A tryptophan, the second of an adjacent pair on one strand, marks the site where a nanobody is modelled against a 4Fe-4S binding protein from Gammaproteobacteria. Every structure and outcome here reflects a computed picture of the interface rather than an experiment.

Target: MNQFLIANAQRCIGCRTCEVACAVAHQQAQDVAALSTNHFAPRIRVVKSGDISTAMACRQCEDAPCASVCPQGAIQRDNDVWWVDQRRCIGCKSCMVACPYGAMTVMVMNQQAQALKCDLCAHRAEGPACVAACPTQALRVMVPAELEALCAQKRQRLALA

Starting nanobody: EVQLVESGGGLVQAGGSLRLSCAASGSISNPYAMRWYRQAPGKQRELVASIYLDGSIKYVDSVKGRFTISRDNAENTLYLQMNSLKPEDTAVYYCWDLTDPYYYIRYWGQGTQVTVSS

Co-folded model of the target and the binder:
């Protein structure tokens, strides 16, 4: 069962620090000063409605619609995370249409079409940069055992109420 | 084109040791991450150990203290030293390199069988 990024809307202040941290973590330079409009490509989005804010990222679906619709087979499951092999991507945007969470972005970077989504920062020993950078600790990685325990607690509470 | 070739697998008694090697052909630069995975019969492939470009190392809990991941940058070779082997360590072991995390350029080895008899 896949892991995924989850946000606590009650803790989120809408600062978008997670977006910057994510964009920097996916560049070779690893430096905010290296960012430009052409290279700002966060894989997490802060969403605001009125006084409420939260962050949205790929949910690492067990049966991923984005992978099913990809005509090039570019979106592949590798050890509990869905990955995009950018060498196969043709920029068709089918994955953006298919994703029920709007978590896919297709853009042109370095003269190549790319399909971008959260990958839990698998290249970082420290884990997701957005989690580390969040000033209110609104973000964390949900693991299967923790998700199962949460659901069990909810069932017990509601059934005994 | 990069090819990863594992070696060093085999049959060993419980409590014994093996050293797995993973040689990369055609590699010019250090990968951002290198990992060992294993897949036991009827089970999903699982992460065993990771080594990152900055030298950071991570292990799954079941192998901590028994397995040591290392790399030789001069030889472009990844190692897994496996000590105090148990029957539950029986699996096909796969090498994995993440060459470019931005374009998600990665390579898998073909696997090497490790069998631990009781």
């Amino acid at each position: 069962m896949n892991q995924f990024l989850i946000a606590n809307a009650q803790r989120c202040i809408g600062c978008r620090t997670c977006e910057v941290a994510c964009a920097v973590a996916h560049q070779q330079a690893q430096d905010v000063a290296a960012l430009s409009t052409n290279h700002f490509a966060p894989r997490i989005r802060v969403v605001k409605s009125g006084d409420i804010s939260t962050a949205m990222a790929c949910r690492q679906c067990e049966d991923a619609p984005c992978a099913s619709v990809c005509p090039q087979g570019a979106i592949q499951r590798d050890n509990d995370v869905w990955w995009v092999d950018q060498r196969r991507c043709i920029g068709c945007k089918s994955c953006m249409v298919a994703c029920p969470y709007g978590a896919m972005t297709v853009m042109v970077m370095n003269q190549q079409a790319q399909a971008l989504k959260c990958d839990l920062c698998a290249h970082r020993a420290e884990g997701p940069a957005c989690v580390a950078a969040c000033p209110t600790q609104a973000l964390r990685v949900m693991v299967p055992a923790e998700l199962e325990a949460l659901c069990a607690q909810k069932r017990q509470r509601l059934a005994l109420a | 084109e990069v090819q990863l070739v594992e070696s060093g697998g085999g049959l060993v008694q419980a409590g014994g040791s093996l050293r797995l090697s993973c040689a990369a052909s055609g590699s010019i630069s250090n990968p951002y991450a290198m990992r060992w995975y294993r897949q036991a019969p009827g089970k999903q492939r699982e992460l065993v150990a990771s080594i990152y470009l900055d030298g950071s190392i991570k292990y799954v809990d079941s192998v901590k203290g028994r397995f040591t991941i290392s790399r030789d940058n001069a030889e472009n070779t990844l190692y897994l030293q496996m000590n105090s082997l148990k029957p539950e360590d029986t699996a096909v072991y796969y090498c994995w390199d993440l060459t470019d995390p931005y374009y998600y350029i990665r390579y898998w080895g073909q696997g090497t069988q490790v069998t631990v008899s009781s």

Residues are numbered sequentially along each chain, not by an antibody scheme. Mutations are always in the nanobody.

## Mutant 1: position 52

The mutation p.Tyr52Thr replaces a CDR2 tyrosine that lies against the target loop of His123, Arg124 and Ala125. It is expected to reduce affinity greatly relative to the starting design. No reliable binding pose emerges, perhaps because threonine is too short to cover the loop.

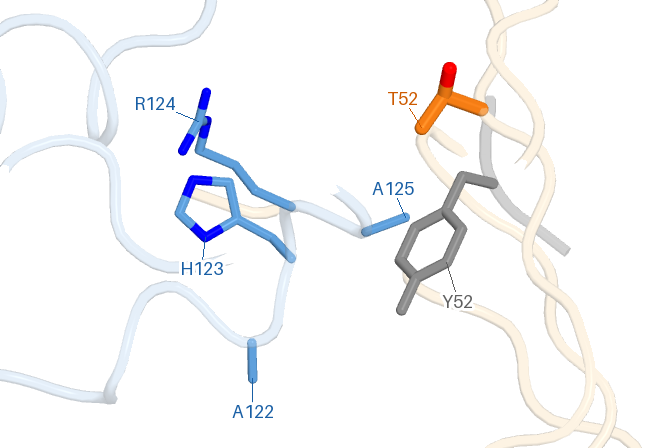
The p.Tyr52Thr mutation beside target Ala122 to Ala125, with the old side chain gray, the new one orange and target residues blue. Dashes in these pictures mark polar contacts in a single prediction; the text counts only contacts that most of the models share.

## Mutant 2: position 104

In CDR3, p.Tyr104Asn changes a residue resting on the target's Trp83 and Val84. The predicted effect is strongly positive, making this the best design so far. Asparagine keeps both contacts and hydrogen-bonds to the Val84 backbone, while nanobody Arg106 settles against Trp83. A smaller side chain may let CDR3 sit closer to the strand.

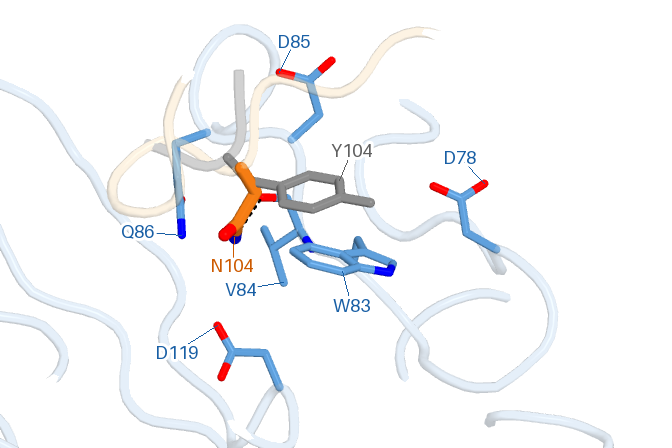
The p.Tyr104Asn mutation near target Trp83, Val84 and Gln86.

## Mutant 3: positions 104 and 106

Here p.Asn104Tyr restores the tyrosine, and p.Arg106His replaces an arginine that hydrogen-bonds to target Gln76, forms a salt bridge with Asp78 and touches Trp83. The pair is predicted to be highly damaging, and its placement on the target is uncertain. Undoing the previous gain probably contributes, though the histidine's share cannot be separated here.

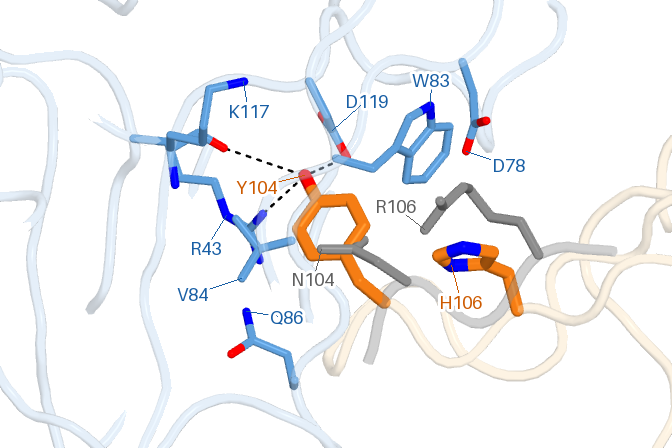
The p.Asn104Tyr and p.Arg106His mutations near target Asp78, Trp83 and Val84.

## Mutant 4: positions 52 and 104

This mutant combines p.Tyr52Ser, at the target's His123 loop, with p.Asn104Gln, at Trp83 and Val84. It is expected to be a much weaker binder. Ser52 makes no lasting contact, and Gln104 leaves Val84 to hydrogen-bond with target Asp119 and His123. The nanobody shifts, breaking the backbone hydrogen bond between its Tyr103 and target Gln86. Either the missing ring or the longer amide could be responsible.

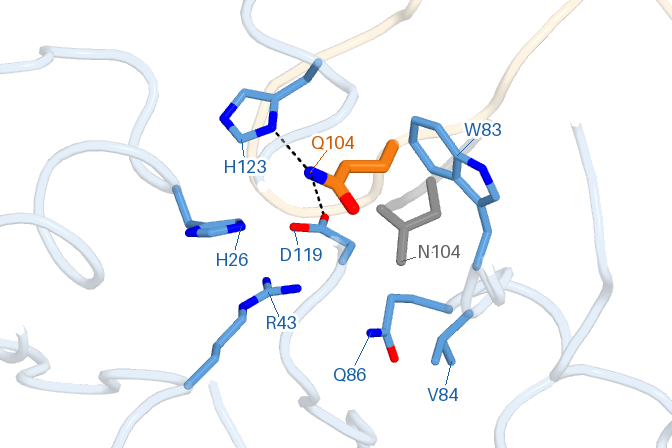
The p.Asn104Gln mutation near target Trp83, Val84, Asp119 and His123.

## Mutant 5: positions 30 and 104

In CDR1, p.Asn30Ile alters a residue with no regular target partner, while p.Asn104Gly removes the side chain bonded to the target's Val84 backbone. Together they are computed to be highly favorable, and both enter the best design so far.

Ile30 also stays off the target, and Gly104 only grazes Trp83, Val84 and Asp85. Nanobody Tyr107 gains a hydrogen bond to target Arg87. Glycine may give CDR3 room or flexibility, which would fit the trend toward small residues at 104, but neither mutation is tested alone.

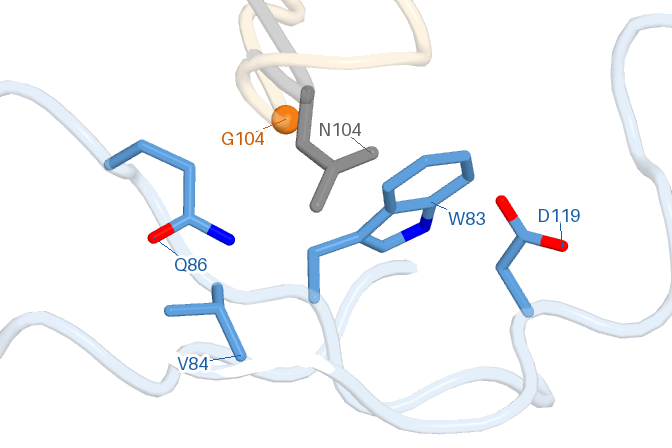
The p.Asn104Gly mutation near target Trp83, Val84 and Gln86.

## Mutant 6: position 106

With p.Arg106Tyr, an aromatic ring replaces the arginine that engages target Gln76, Asp78 and Trp83. The swap is predicted to be tolerated, without clear gain, so arginine stays. Tyrosine lies against Asp78 and Trp83, but the salt bridge and Gln76 hydrogen bond disappear, as does the bond from nanobody Tyr107 to target Arg87. Broad surface contact may make up for the lost charge.

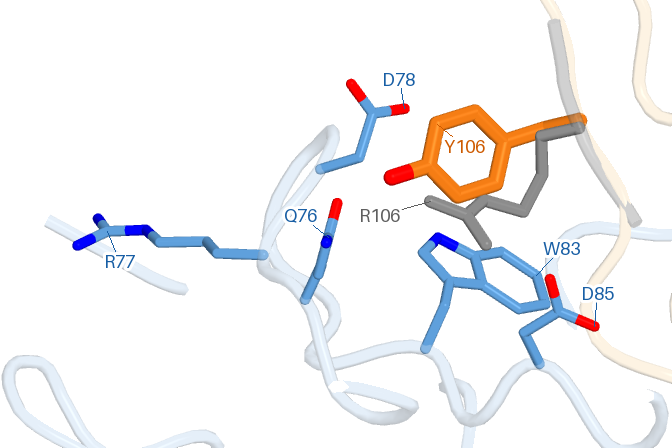
The p.Arg106Tyr mutation near target Gln76, Asp78 and Trp83.

## Mutant 7: positions 33 and 98

The mutation p.Ala33Tyr enlarges a CDR1 residue that brushes target Ala122, and p.Leu98His replaces a CDR3 leucine nestled among Trp83, Ala122 and His123. A large reduction in affinity is expected. The complex has no dependable arrangement. Tyrosine may crowd the target loop, or polar histidine may fit poorly where leucine sat.

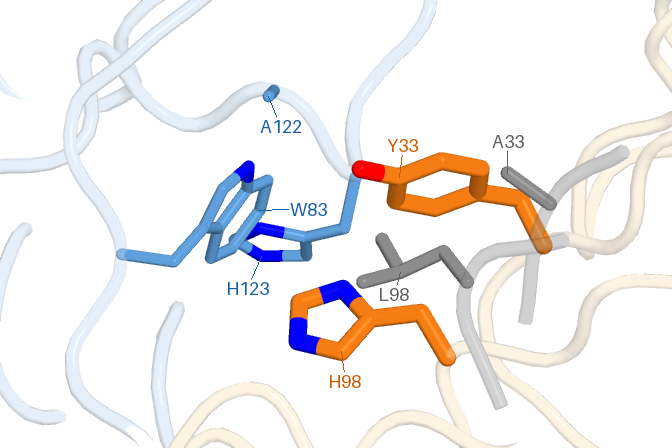
The p.Leu98His and p.Ala33Tyr mutations near target Trp83, Ala122 and His123.

## Mutant 8: positions 101 and 103

Within CDR3, p.Pro101Tyr replaces a proline touching target His123, and p.Tyr103Phe trims the hydroxyl from a residue that rests on Gln86 and bonds to its backbone. The predicted effect is neutral, and neither is kept. Tyr101 retains His123, reaches His26, and hydrogen-bonds to Gln30 and the Gln27 backbone. Phe103 preserves the Gln86 contacts, which need no hydroxyl. Losses elsewhere, including framework contacts with target Asn79, may offset the additions.

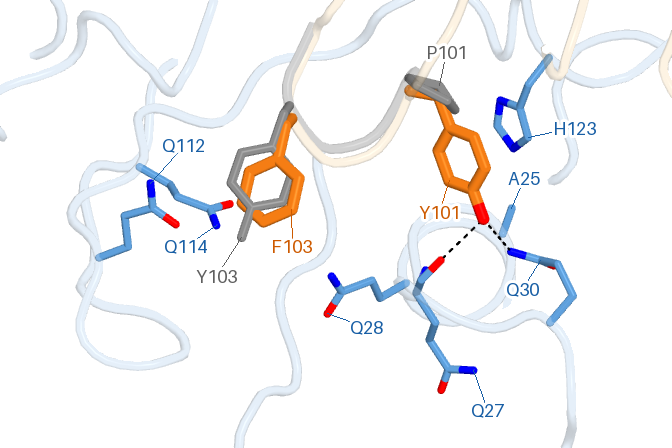
The p.Tyr103Phe and p.Pro101Tyr mutations near target Gln27, Gln30, Gln112 and His123.

## Mutant 9: position 34

The CDR1 methionine changed by p.Met34Gln has no persistent contact with the target. The mutation is expected to enhance affinity and joins the best design so far.

Glutamine makes no direct contact either, so the effect is presumably indirect. Nanobody Tyr32 now meets target His123, and framework Arg45 hydrogen-bonds to Asn79 through both backbone and side chain. Meanwhile, hydrogen bonds from nanobody Arg35 to target Ala122 and from Tyr37 to Asn79 are lost.

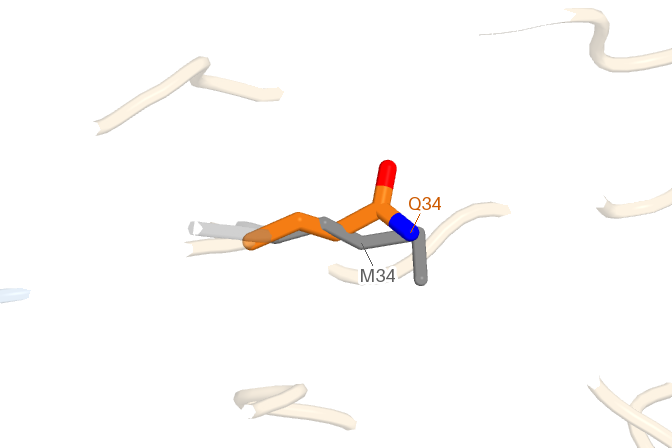
The p.Met34Gln mutation, with no target residue close enough to be drawn.

## Mutant 10: position 100

In CDR3, p.Asp100Ser removes a charge that has no stable partner on the target. Predicted affinity is essentially unchanged, and aspartate is retained. Serine likewise stays clear of the target, which may explain the indifference, although nanobody Arg35 regains its bond to the target's Ala122 backbone.

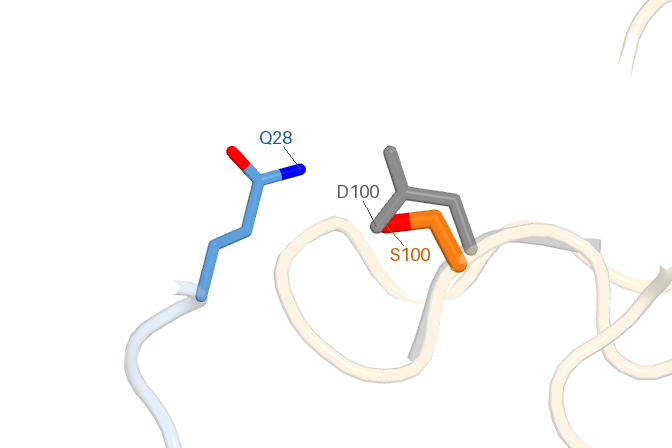
The p.Asp100Ser mutation near target Gln28.

## Mutant 11: position 54

The mutation p.Asp54Phe replaces a CDR2 aspartate sitting near the similarly charged target Glu126. It is computed to be strongly unfavorable. Phenylalanine finds no steady partner, and nanobody Arg45 loses its hydrogen bonds to target Asn79 while earlier contacts return. The contacts do not explain so large a loss, especially as a possible repulsion is removed. Aspartate may help shape the CDR2 turn.

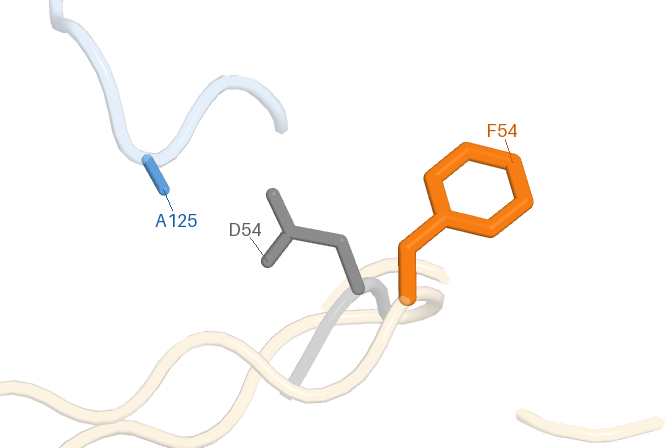
The p.Asp54Phe mutation near target Ala125.

## Mutant 12: position 106

Now p.Arg106His is made alone, again replacing the arginine at target Gln76, Asp78 and Trp83. The predicted effect is negative. Histidine touches Trp83 and hydrogen-bonds to Asp78, but gives up the salt bridge and Gln76. Nanobody Tyr32 and Arg45 also lose interactions. Since tyrosine is tolerated here, charge alone is an unlikely explanation, and histidine may simply be too small.

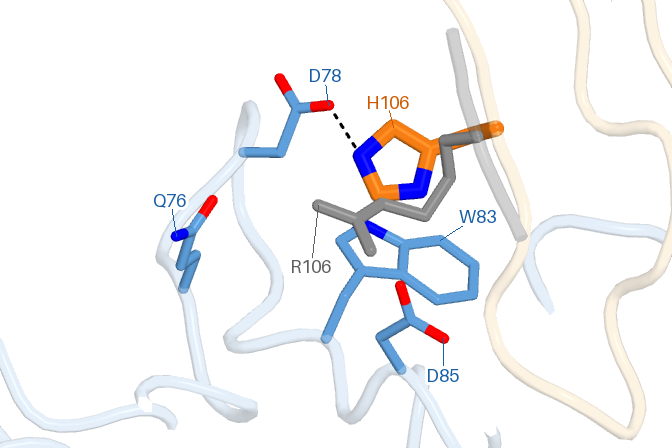
The p.Arg106His mutation near target Gln76, Asp78 and Trp83.

## Mutant 13: position 52

The mutation p.Tyr52Thr returns in the current background, where the tyrosine still spans target His123, Arg124 and Ala125. A far weaker binder is expected. Threonine reaches only Ala125, and nanobody Arg45 loses its bonds to target Asn79. Agreement across two backgrounds suggests that the ring's coverage of this loop matters.

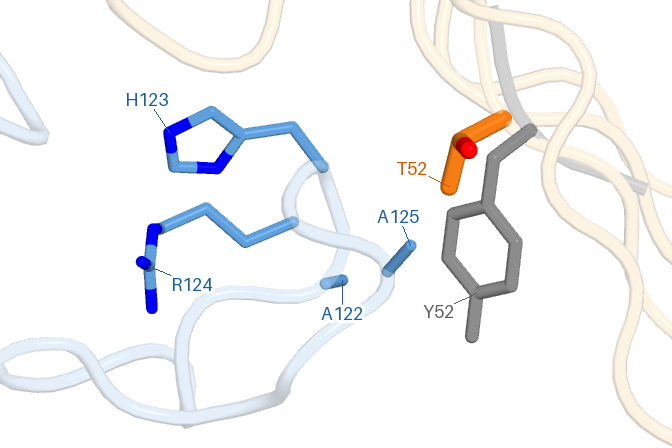
The p.Tyr52Thr mutation beside target His123, Arg124 and Ala125.

## Mutant 14: positions 32 and 98

Here p.Tyr32His changes a CDR1 ring that leans on target His123, and p.Leu98Ser shortens the leucine between Trp83, Ala122 and His123. The combination is predicted to be severely damaging. His32 keeps only a glancing contact with His123, and Ser98 scarcely reaches Trp83. Lost nonpolar contact around His123 is a plausible cause, with the share of each mutation unknown.

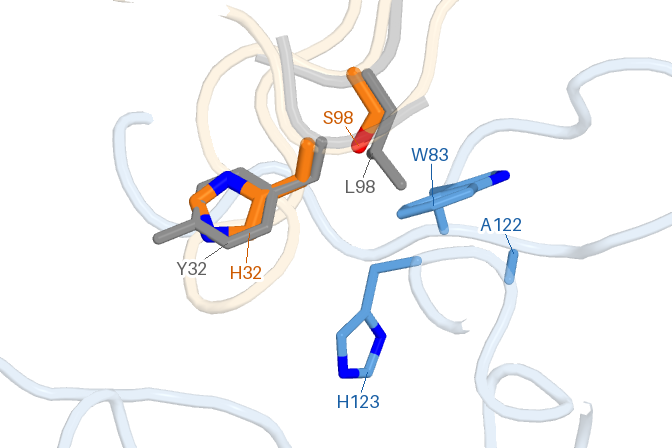
The p.Leu98Ser and p.Tyr32His mutations near target Trp83, Ala122 and His123.

## Mutant 15: positions 52 and 106

The mutation p.Tyr52Glu puts an acid in place of the ring on the target's His123 loop, and p.Arg106Phe replaces the arginine paired with Asp78. The result is computed to be very unfavorable, with no trustworthy pose. Position 52 is the likelier cause, given that its other replacements fare badly and a tyrosine ring is accepted at 106, but this remains an inference.

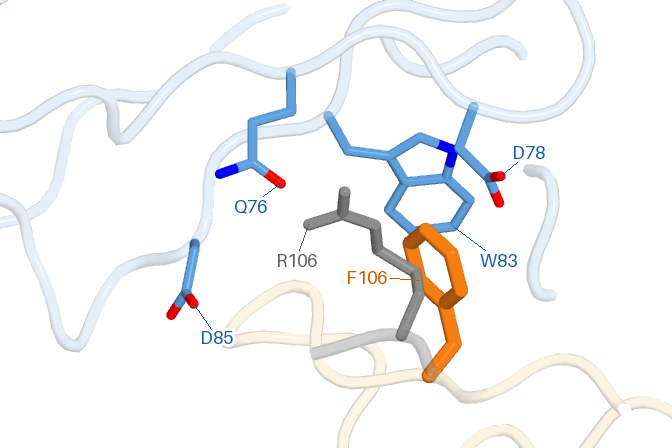
The p.Arg106Phe mutation near target Gln76, Asp78 and Trp83.

## What the target wants

The best design overall is mutant 9, carrying p.Asn30Ile, p.Met34Gln and p.Asn104Gly. Its interface is confidently modelled, and it is expected to be a much stronger binder than the starting nanobody.

Final nanobody: EVQLVESGGGLVQAGGSLRLSCAASGSISIPYAQRWYRQAPGKQRELVASIYLDGSIKYVDSVKGRFTISRDNAENTLYLQMNSLKPEDTAVYYCWDLTDPYYGIRYWGQGTQVTVSS

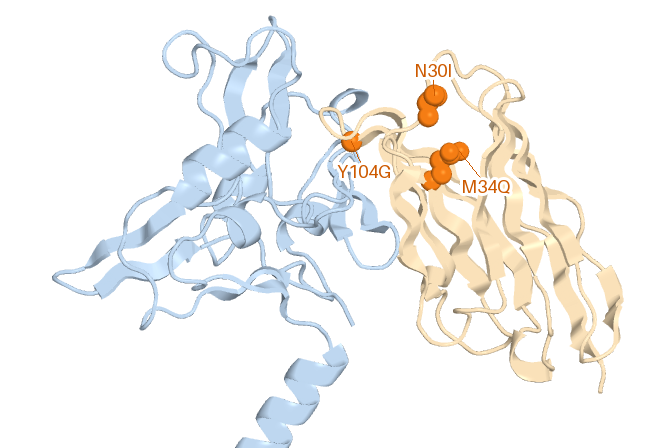
The final complex, with the target pale blue, the nanobody pale orange and side chains that differ from the start shown as orange spheres.

The predictions favor aromatic and nonpolar cover for the target's His123 loop. Nanobody Tyr52 has the clearest support. Tyr32 and Leu98, the latter also reaching target Trp83, appear worth keeping, though they are changed only in double mutants.

Along the target's Trp83 strand, the predictions favor a small residue at nanobody position 104 and a long or broad one, arginine or tyrosine, at 106. Either tyrosine or phenylalanine at 103 maintains the backbone bond to target Gln86. In the final model, nanobody Trp96 and Trp108 hydrogen-bond to target Asp78, Arg45 to Asn79 and Tyr107 to Arg87, but none of these is tested by mutation.

Away from direct contact, the predictions favor glutamine at nanobody position 34 and accept serine at 100. They argue against shrinking Tyr52, placing tyrosine at 104 or histidine at 106, and swapping Asp54 for phenylalanine, even though that aspartate lies near a like charge.